Scientist: The target is a DUF4325 domain-containing protein from Pseudomonadota: MYQIKIAKDFSRTPGGRHKRLGPASGEEFRDVLVQTLKMHPNENIEIIFDGAEGYGSSFLEEAFGGLVRLNLFPDNIIRDRLILTANSPDFETYVSETKQYIRDAISRKSIRR

The starting antibody Fv, numbered sequentially along each chain, is: VH: QVQLVQSGAEVKKPGSSVKVSCKASGGIVSNYIISWVRQAPGQGLEWMGWIFSKYDVDNYAQKFQGRVIITADESSNTAYMELNSLKSEDTAVYYCAKLREDDDSSSSNPFVKGLDIWGQGTMVTVSS VL: DIVLTQTPLSLPVSLGDQASISCRSSQSSQPDNPAERIHWYLQKPGQSPKLLIYKASNRASGVPDRFSGSGSGTDFTLKISRVEAEDLGVYFCSQSLVLFRRTFGAGTKLELK

Folding the sequences together gives this model.
């Protein structure tokens, strides 16, 4: 299993949604996720949330919901191969929120009326 | 033992393009992250971008986005860097270099490795 | 983006001297443990750069033990305990960034008095 520790490998202070808003954006972390999934096609990717100073909802939604919207990977790959981890209770809410953004993005793709 | 051998020096006019080659021997180019770094005369090193052709991924420095194209050809075991719309400021030695491989089986962050094998450099001169 | 500031830019020495070269990294949006991302290269006259020290303190293969690297946080140092003629050239520090990006300091020229 390949691990990404957001605080160690990306930023202790994740930024806003878009690259134009500043460094360590949700779009930039989405790029990290895309690259990692491509370079590790046969293993799960564990994303560890602990140690950051916090996450904005727009950051999480763009990185993970945006990953689904790119449509570069099957939805089950994103849902099942990304293992979202919080070792401290302080970070469990971020994991739950992120799982919801993934589910919502998948649901919006399947709505045809 | 991997070696990287680059194409010879080039003299170009402003507005033209240059394509520098970087041939690997003792290894397969698609198994490496190949970076391109340039050095203007008497100046420091400037990272331009990289390719990892095995996984069809690349990345470019913001300064060169839109002007640089980095590719690899597995059949010739060669990486290429093409720089378009040349200006006199692009006069430099251009190096290819590979990212140090991790020989530990544990997952490690490849973002922290250095460039361990370098080509000999290719002088590109841009003058009217 | 990360800026690396090397000091001094020129370091005149006599053979047998101890030499010390400093590299300071800016702090904007850096991940934890920046020491793991600091590398040193030596470029001898007329040659390509060569990796000397990786992850702040690890000598690359074939590098003599008179070279040592140290540092933490934003401040990193390369030391040469006894300068030999083969050590003359330009020393660059470098920092590896996310998505395999990297940046270089301006260089320190180690030259004879």
């Amino acid at each position: 299993m390949y691990q990404i520790k957001i605080a160690k490998d990306f930023s202790r202070t994740p930024g806003g949604r878009h690259k134009r808003l500043g460094p360590a954006s949700g779009e930039e972390f989405r790029d990290v996720l895309v690259q990692t999934l491509k370079m590790h096609p046969n293993e799960n990717i564990e994303i560890i949330f602990d140690g950051a100073e916090g996450y904005g909802s727009s950051f999480l939604e763009e990185a993970f919901g945006g990953l689904v919207r790119l449509n570069l990977f099957p939805d089950n790959i994103i849902r099942d191969r990304l293992i979202l981890t919080a070792n401290s209770p302080d970070f469990e809410t971020y994991v739950s929120e992120t799982k919801q953004y993934i589910r919502d993005a998948i649901s919006r793709k399947s709505i045809r009326r | 033992q991997v070696q990287l051998v680059q194409s010879g020096a080039e003299v170009k006019k402003p507005g033209s393009s240059v394509k520098v080659s970087c041939k690997a021997s003792g290894g397969i180019v698609s198994n490496y992250i190949i970076s391109w770094v340039r050095q203007a005369p008497g100046q420091g090193l400037e990272w331009m971008g990289w390719i990892f052709s095995k996984y069809d991924v690349d990345n470019y420095a913001q300064k060169f986005q839109g002007r640089v194209i980095i590719t690899a050809d597995e059949s010739s075991n060669t990486a290429y860097m093409e720089l378009n719309s040349l200006k006199s400021e692009d006069t430099a030695v251009y190096y290819c270099a590979k990212l140090r491989e991790d020989d530990d089986s544990s997952s490690s962050n490849p973002f922290v490795k250095g460039l361990d094998i370098w080509g000999q450099g290719t002088m590109v001169t841009v003058s009217s | 983006d990360i800026v690396l500031t090397q000091t001094p830019l020129s370091l005149p020495v006599s053979l047998g001297d101890q030499a010390s070269i400093s590299c300071r990294s800016s702090q904007s949006s850096q991940p934890d443990n920046p020491a793991e991302r600091i590398h040193w290269y030596l470029q001898k006259p007329g040659q390509s750069p060569k990796l000397l020290i990786y992850k702040a303190s690890n000598r690359a293969s074939g590098v003599p033990d008179r070279f040592s690297g140290s540092g933490s946080g934003t401040d990193f140092t390369l030391k040469i305990s006894r300068v030999e003629a083969e050590d003359l050239g330009v020393y660059f520090c470098s920092q590896s960034l996310v998505l395999f990006r990297r940046t270089f300091g301006a260089g320190t020229k180690l030259e004879l008095k």

Colleague: All structures and shifts in binding here are predictions, not measurements.

Scientist: The first trial is VH Y55F + VL D32N. VH Tyr55 rests against target Lys38, Met39 and Pro41, while VL Asp32 has a salt bridge to target Arg12 and a backbone hydrogen bond to Ala7. Is this predicted to improve on the start?

Colleague: No, it is a large step backward, with no reliable binding pose. Neutralizing the aspartate may be responsible, though the changes aren't separated.

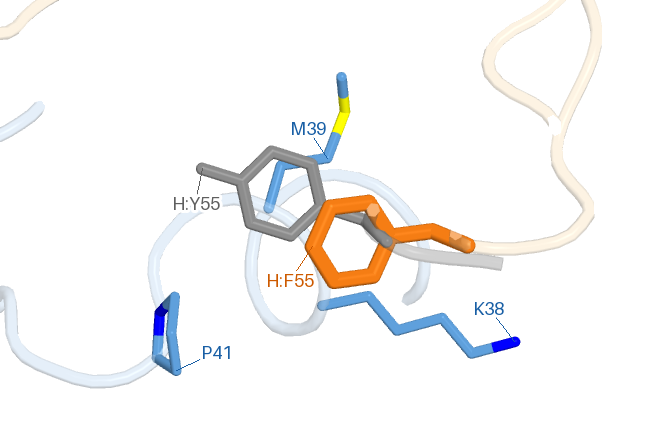
VH Y55F beside target Lys38, Met39 and Pro41, with the old side chain gray, the new one orange and target residues blue. Only one of the repeated predictions is pictured each time, with dashes for its possible hydrogen bonds; the text goes by what most predictions agree on, which may be fewer bonds.

Scientist: Is VH Y55P + VL Q30L bad news for binding? It replaces that same tyrosine and a glutamine that grazes target Arg12.

Colleague: Yes, predicted binding suffers badly, and no dependable complex emerges. Proline may distort CDR-H2 by constraining its backbone.

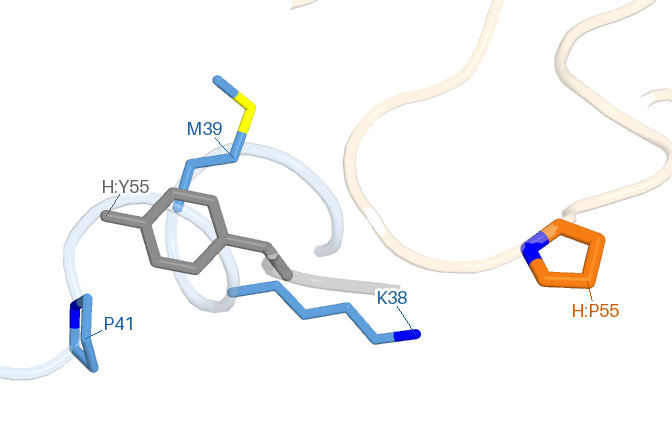
VH Y55P, overlaid on the baseline pose, with target Lys38, Met39 and Pro41.

Scientist: In VL S29L + Q30V + D32S + I38P, Ser29 and Gln30 only brush target Ser11 and Arg12 respectively, Asp32 holds the salt bridge, and Ile38 has no lasting contact. Where does this variant stand?

Colleague: Far behind the baseline in predicted binding, and its placement is uncertain. Losing the charge or putting proline into CDR-L1 could each contribute.

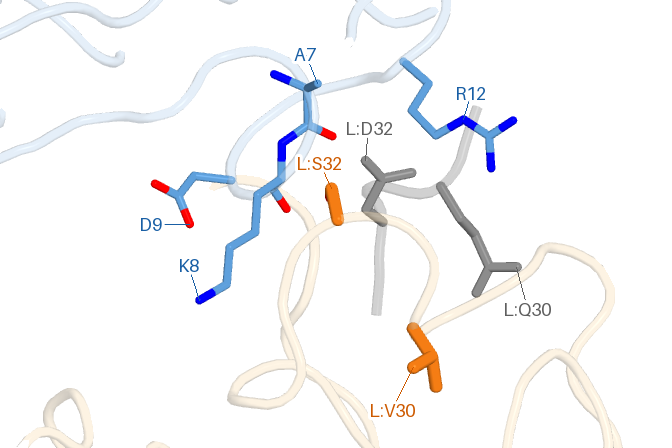
VL D32S + Q30V, overlaid on the baseline pose, with target Ala7, Lys8, Asp9 and Arg12.

Scientist: VL S29N + Q30L changes only the two residues brushing target Ser11 and Arg12. Better binder, worse or equivalent?

Colleague: Worse, as modelled. VL Asn29 skims target Ser11, Thr13, Pro23 and Ala24, and VL Leu30 still grazes target Arg12. VL Phe100 gains contact with target Gln35, but VH Ser107 and VL Pro31 lose their packing against target Tyr2 and Phe10, respectively. Those losses may outweigh the gains.

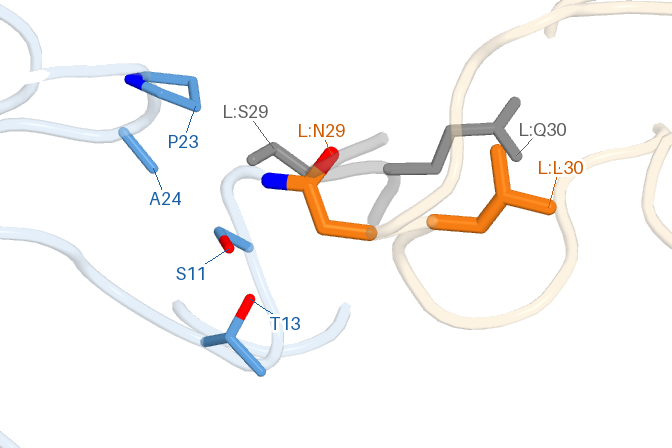
VL S29N + Q30L with target Ser11, Thr13, Pro23 and Ala24.

Scientist: Is binding impaired by VH F52Y + V57F? Both original residues lie against target Met39, and the valine also meets Lys38.

Colleague: Yes, severely, the prediction says, and it finds no convincing pose. Phenylalanine may be too bulky for the valine's space.

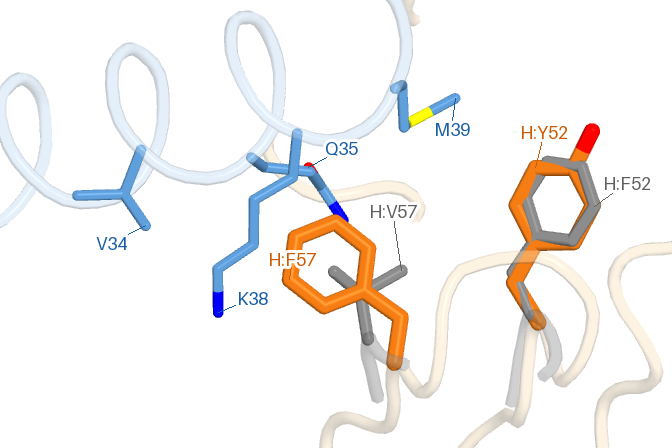
VH V57F + F52Y with target Val34, Gln35, Lys38 and Met39.

Scientist: Take VH F111S with VL S29L + P31G + D32S. VH Phe111 contacts target Val32, and VL Pro31 lies along target Lys8, Asp9 and Phe10, near the lightly engaged VL Ser29 and salt-bridging Asp32. How should it rank?

Colleague: Far below the baseline in computed binding, without a settled pose. Smaller side chains probably give up packing and charge pairing, and glycine may loosen the loop.

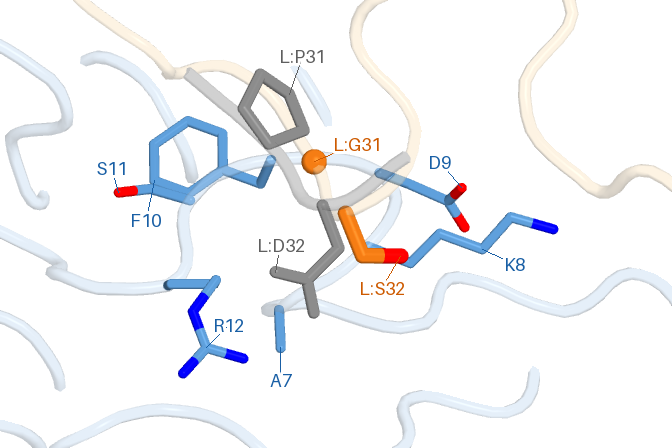
VL P31G + D32S with the target stretch from Ala7 to Arg12.

Scientist: Next is VH S107T + N109W with VL P31Y + L99H. In order, the old residues touch target Tyr2; Asp9; Lys8 through Phe10; and Asp31, Val32 and Gln35. Is an improvement expected?

Colleague: No, a major step backward, with no trustworthy pose. The new rings may crowd close contacts, but no single change can be blamed.

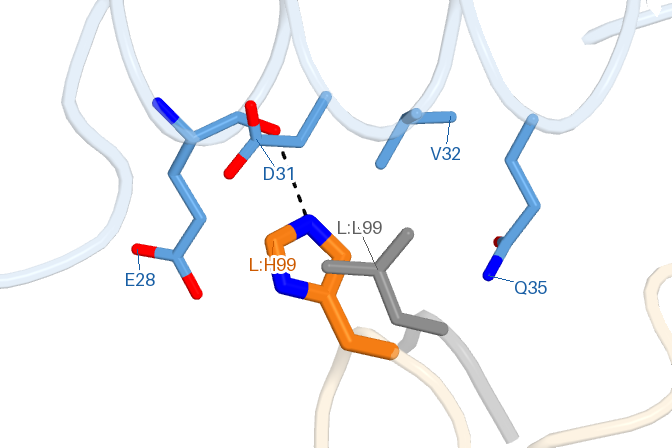
VL L99H with target Glu28, Asp31, Val32 and Gln35.

Scientist: VH F52L + N109Y with VL D32G + L99D alters the residues meeting target Met39, Asp9, Arg12 and the Val32 patch, respectively. Frankly, is that bad news?

Colleague: Yes, predicted binding falls steeply and the complex is poorly defined. Glycine cannot make the salt bridge, and VL Asp99 might be repelled by target Asp31.

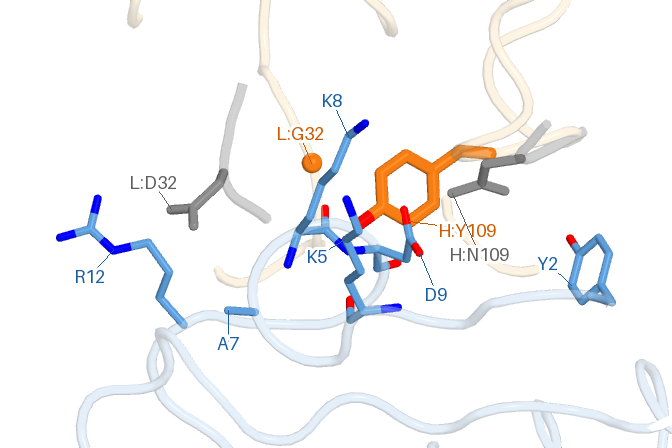
VH N109Y + VL D32G, overlaid on the baseline pose, with target Tyr2, Ala7, Asp9 and Arg12.

Scientist: Consider VH F52Y + P110L with VL Q30L + D32E. VH Phe52 and Pro110 sit against target Met39 and Tyr2, respectively; VL Gln30 grazes target Arg12, with which VL Asp32 pairs. Where does this stand?

Colleague: Far ahead in predicted binding, so it becomes the baseline. VL Glu32 keeps the backbone bond to target Ala7, lies against Ala7, Lys8 and Arg12, and now forms its salt bridge with Lys5. VL Ser29 gains hydrogen bonds to target Ser11 and Thr13. VH Tyr52 stays on target Met39, while both new leucines make only glancing contact, and some packing on target Tyr2, Lys8 and Phe10 is lost. Glutamate's longer reach plausibly helps, though it isn't isolated here.

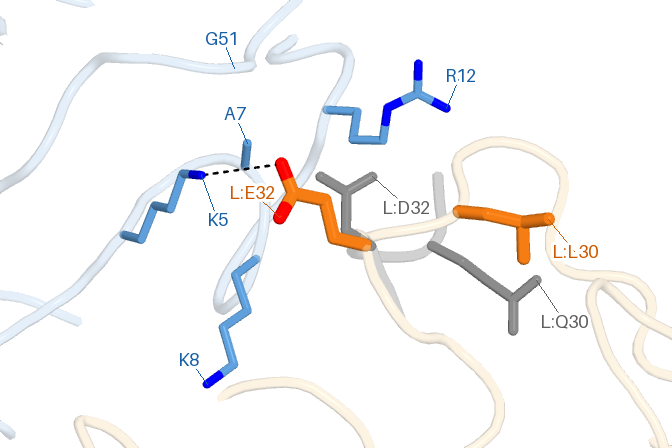
VL D32E + Q30L with target Lys5, Ala7, Lys8 and Arg12.

Scientist: VH Y55L + VL E32R replaces the tyrosine now on target Met39 and Pro41, and the glutamate paired with target Lys5. Better, worse or equivalent?

Colleague: A much worse binder, by prediction. VH Leu55 keeps the tyrosine's contacts, and VL Arg32 keeps the backbone bond but loses the salt bridge. A positive charge among target Lys5, Lys8 and Arg12 probably costs more than the packing gained elsewhere on target Val32 repays.

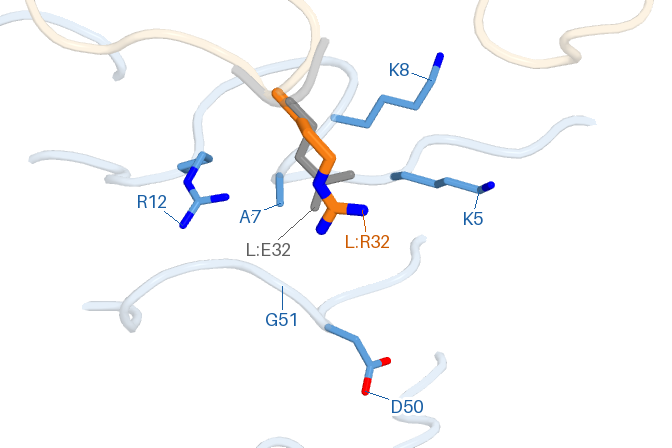
VL E32R with target Lys5, Ala7, Lys8 and Arg12.

Scientist: Does VH F111S with VL S29L + E32S + V98P impair binding? In order, the old residues brush target Asp9, hydrogen-bond to Ser11 and Thr13, pair with Lys5, and rest on Phe10.

Colleague: Yes, modelled binding is greatly impaired. VH Ser111 has no stable contact, and VL Leu29 and Ser32 merely skim the target. VL Pro98 still meets target Phe10, and VH Leu110 gains target Asp9. The vanished hydrogen bonds and salt bridge are the likeliest cause.

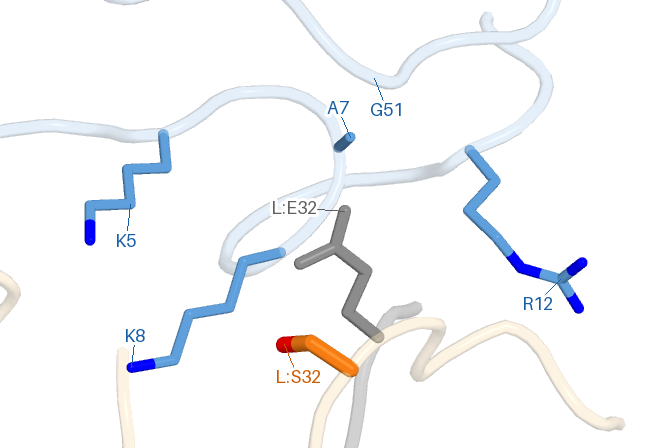
VL E32S with target Lys5, Ala7, Lys8 and Arg12.

Scientist: How does VH Y55L + VL R102Q rank? The tyrosine covers target Met39 and Pro41; the arginine has no persistent target contact.

Colleague: Above the baseline in predicted binding, so both changes carry forward. VH Leu55 covers the same residues, and VL Gln102 also lacks steady contact. VH Asn59 gains a hydrogen bond to target Gln35 and VL Val98 reaches target Val32, while VL Phe100 eases off target Met39. The contacts don't reveal which change helps, but the result suggests VL E32R caused the earlier loss when paired with this leucine.

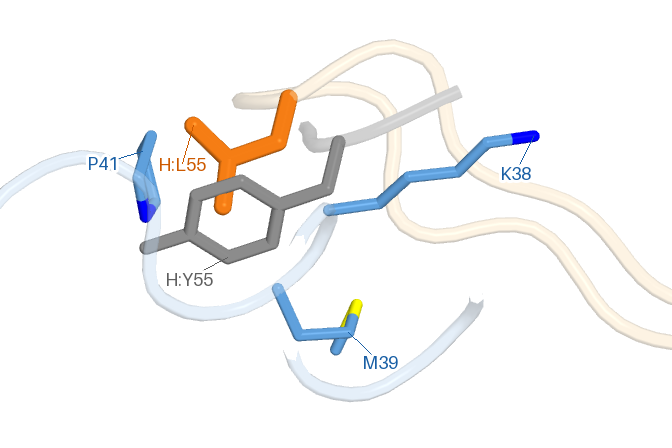
VH Y55L with target Lys38, Met39 and Pro41.

Scientist: VL E32D + F100W changes the glutamate bridging to target Lys5 and a phenylalanine lightly touching target Gln35 and Met39. Is it a predicted improvement?

Colleague: No, a long step backward. VL Trp100 settles against target Met39. VL Asp32 retains the backbone bond but pairs with target Arg12 instead of Lys5. That suggests length matters as well as charge, although tryptophan may share the blame.

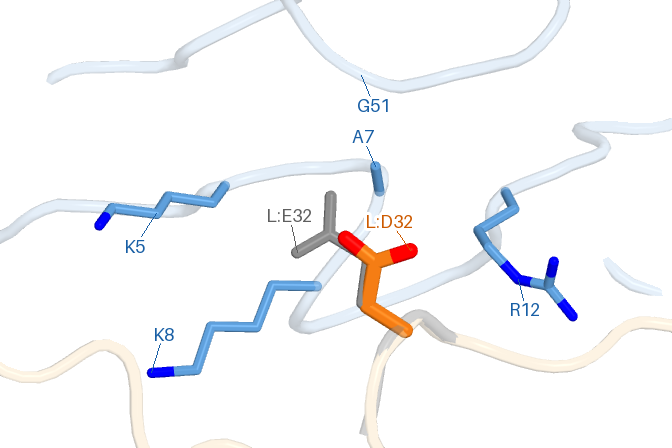
VL E32D with target Lys5, Ala7, Lys8 and Arg12.

Scientist: Is VH Y52W + S108L + F111R with VL R37Y bad news? VH Tyr52 and Phe111 contact target Met39 and Asp9, respectively. VH Ser108 nestles against target Tyr2 and Ile4, with a backbone bond to Gln3. VL Arg37 hydrogen-bonds to the backbone of target Lys8.

Colleague: Yes, expected binding drops sharply, leaving no credible pose. Added bulk may disrupt the backbone pairing, and tyrosine may not reproduce the arginine's hydrogen bond.

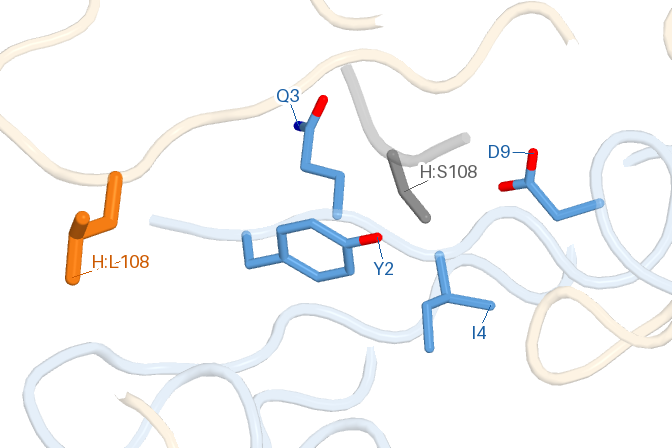
VH S108L, overlaid on the baseline pose, with target Tyr2, Gln3, Ile4 and Asp9.

Scientist: Which design comes out best overall?

Colleague: The one carrying VH F52Y + Y55L + P110L and VL Q30L + D32E + R102Q. It has a confidently modelled interface and is predicted to bind far better than the start: VH: QVQLVQSGAEVKKPGSSVKVSCKASGGIVSNYIISWVRQAPGQGLEWMGWIYSKLDVDNYAQKFQGRVIITADESSNTAYMELNSLKSEDTAVYYCAKLREDDDSSSSNLFVKGLDIWGQGTMVTVSS VL: DIVLTQTPLSLPVSLGDQASISCRSSQSSLPENPAERIHWYLQKPGQSPKLLIYKASNRASGVPDRFSGSGSGTDFTLKISRVEAEDLGVYFCSQSLVLFRQTFGAGTKLELK

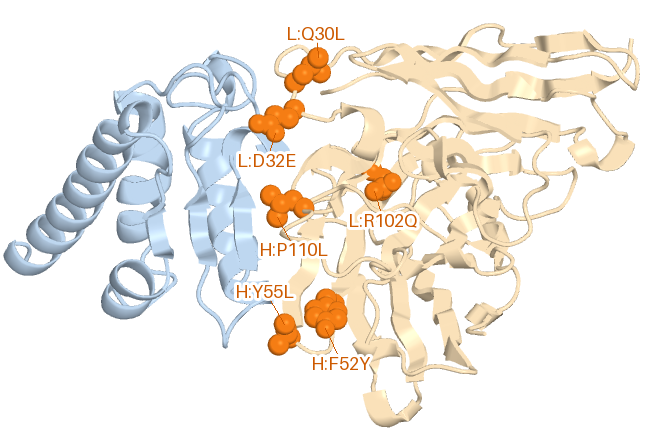
The whole final complex, with the target pale blue, the binder pale orange and side chains that differ from the start as orange spheres.

Scientist: So what does this target want from a binder?

Colleague: The predictions favor glutamate at VL 32, long enough to reach target Lys5 while its backbone bonds to Ala7. Nearby they favor hydrogen-bonding partners: VL Ser29 for target Ser11 and Thr13, VL Arg37 for the target's Lys8 backbone, and VL Leu30's backbone for that of target Arg12.

Much of the rest is packing by nonpolar or aromatic side chains. VH Tyr52, Leu55 and Val57 surround target Met39; VH Leu110 and VL Val98 and Leu99 cover target Val32; and VH Trp50 meets target Gln35, alongside a hydrogen bond from VH Asn59. Small VH Ser108 fits along the target strand at Gln3.

The predictions argue against a shorter, neutral or positive residue at VL 32, replacing VL Ser29, polar residues at VL 99, proline at VH 55, and bulk at VH 57 or 108. Every trial combines changes, so these preferences remain inferences.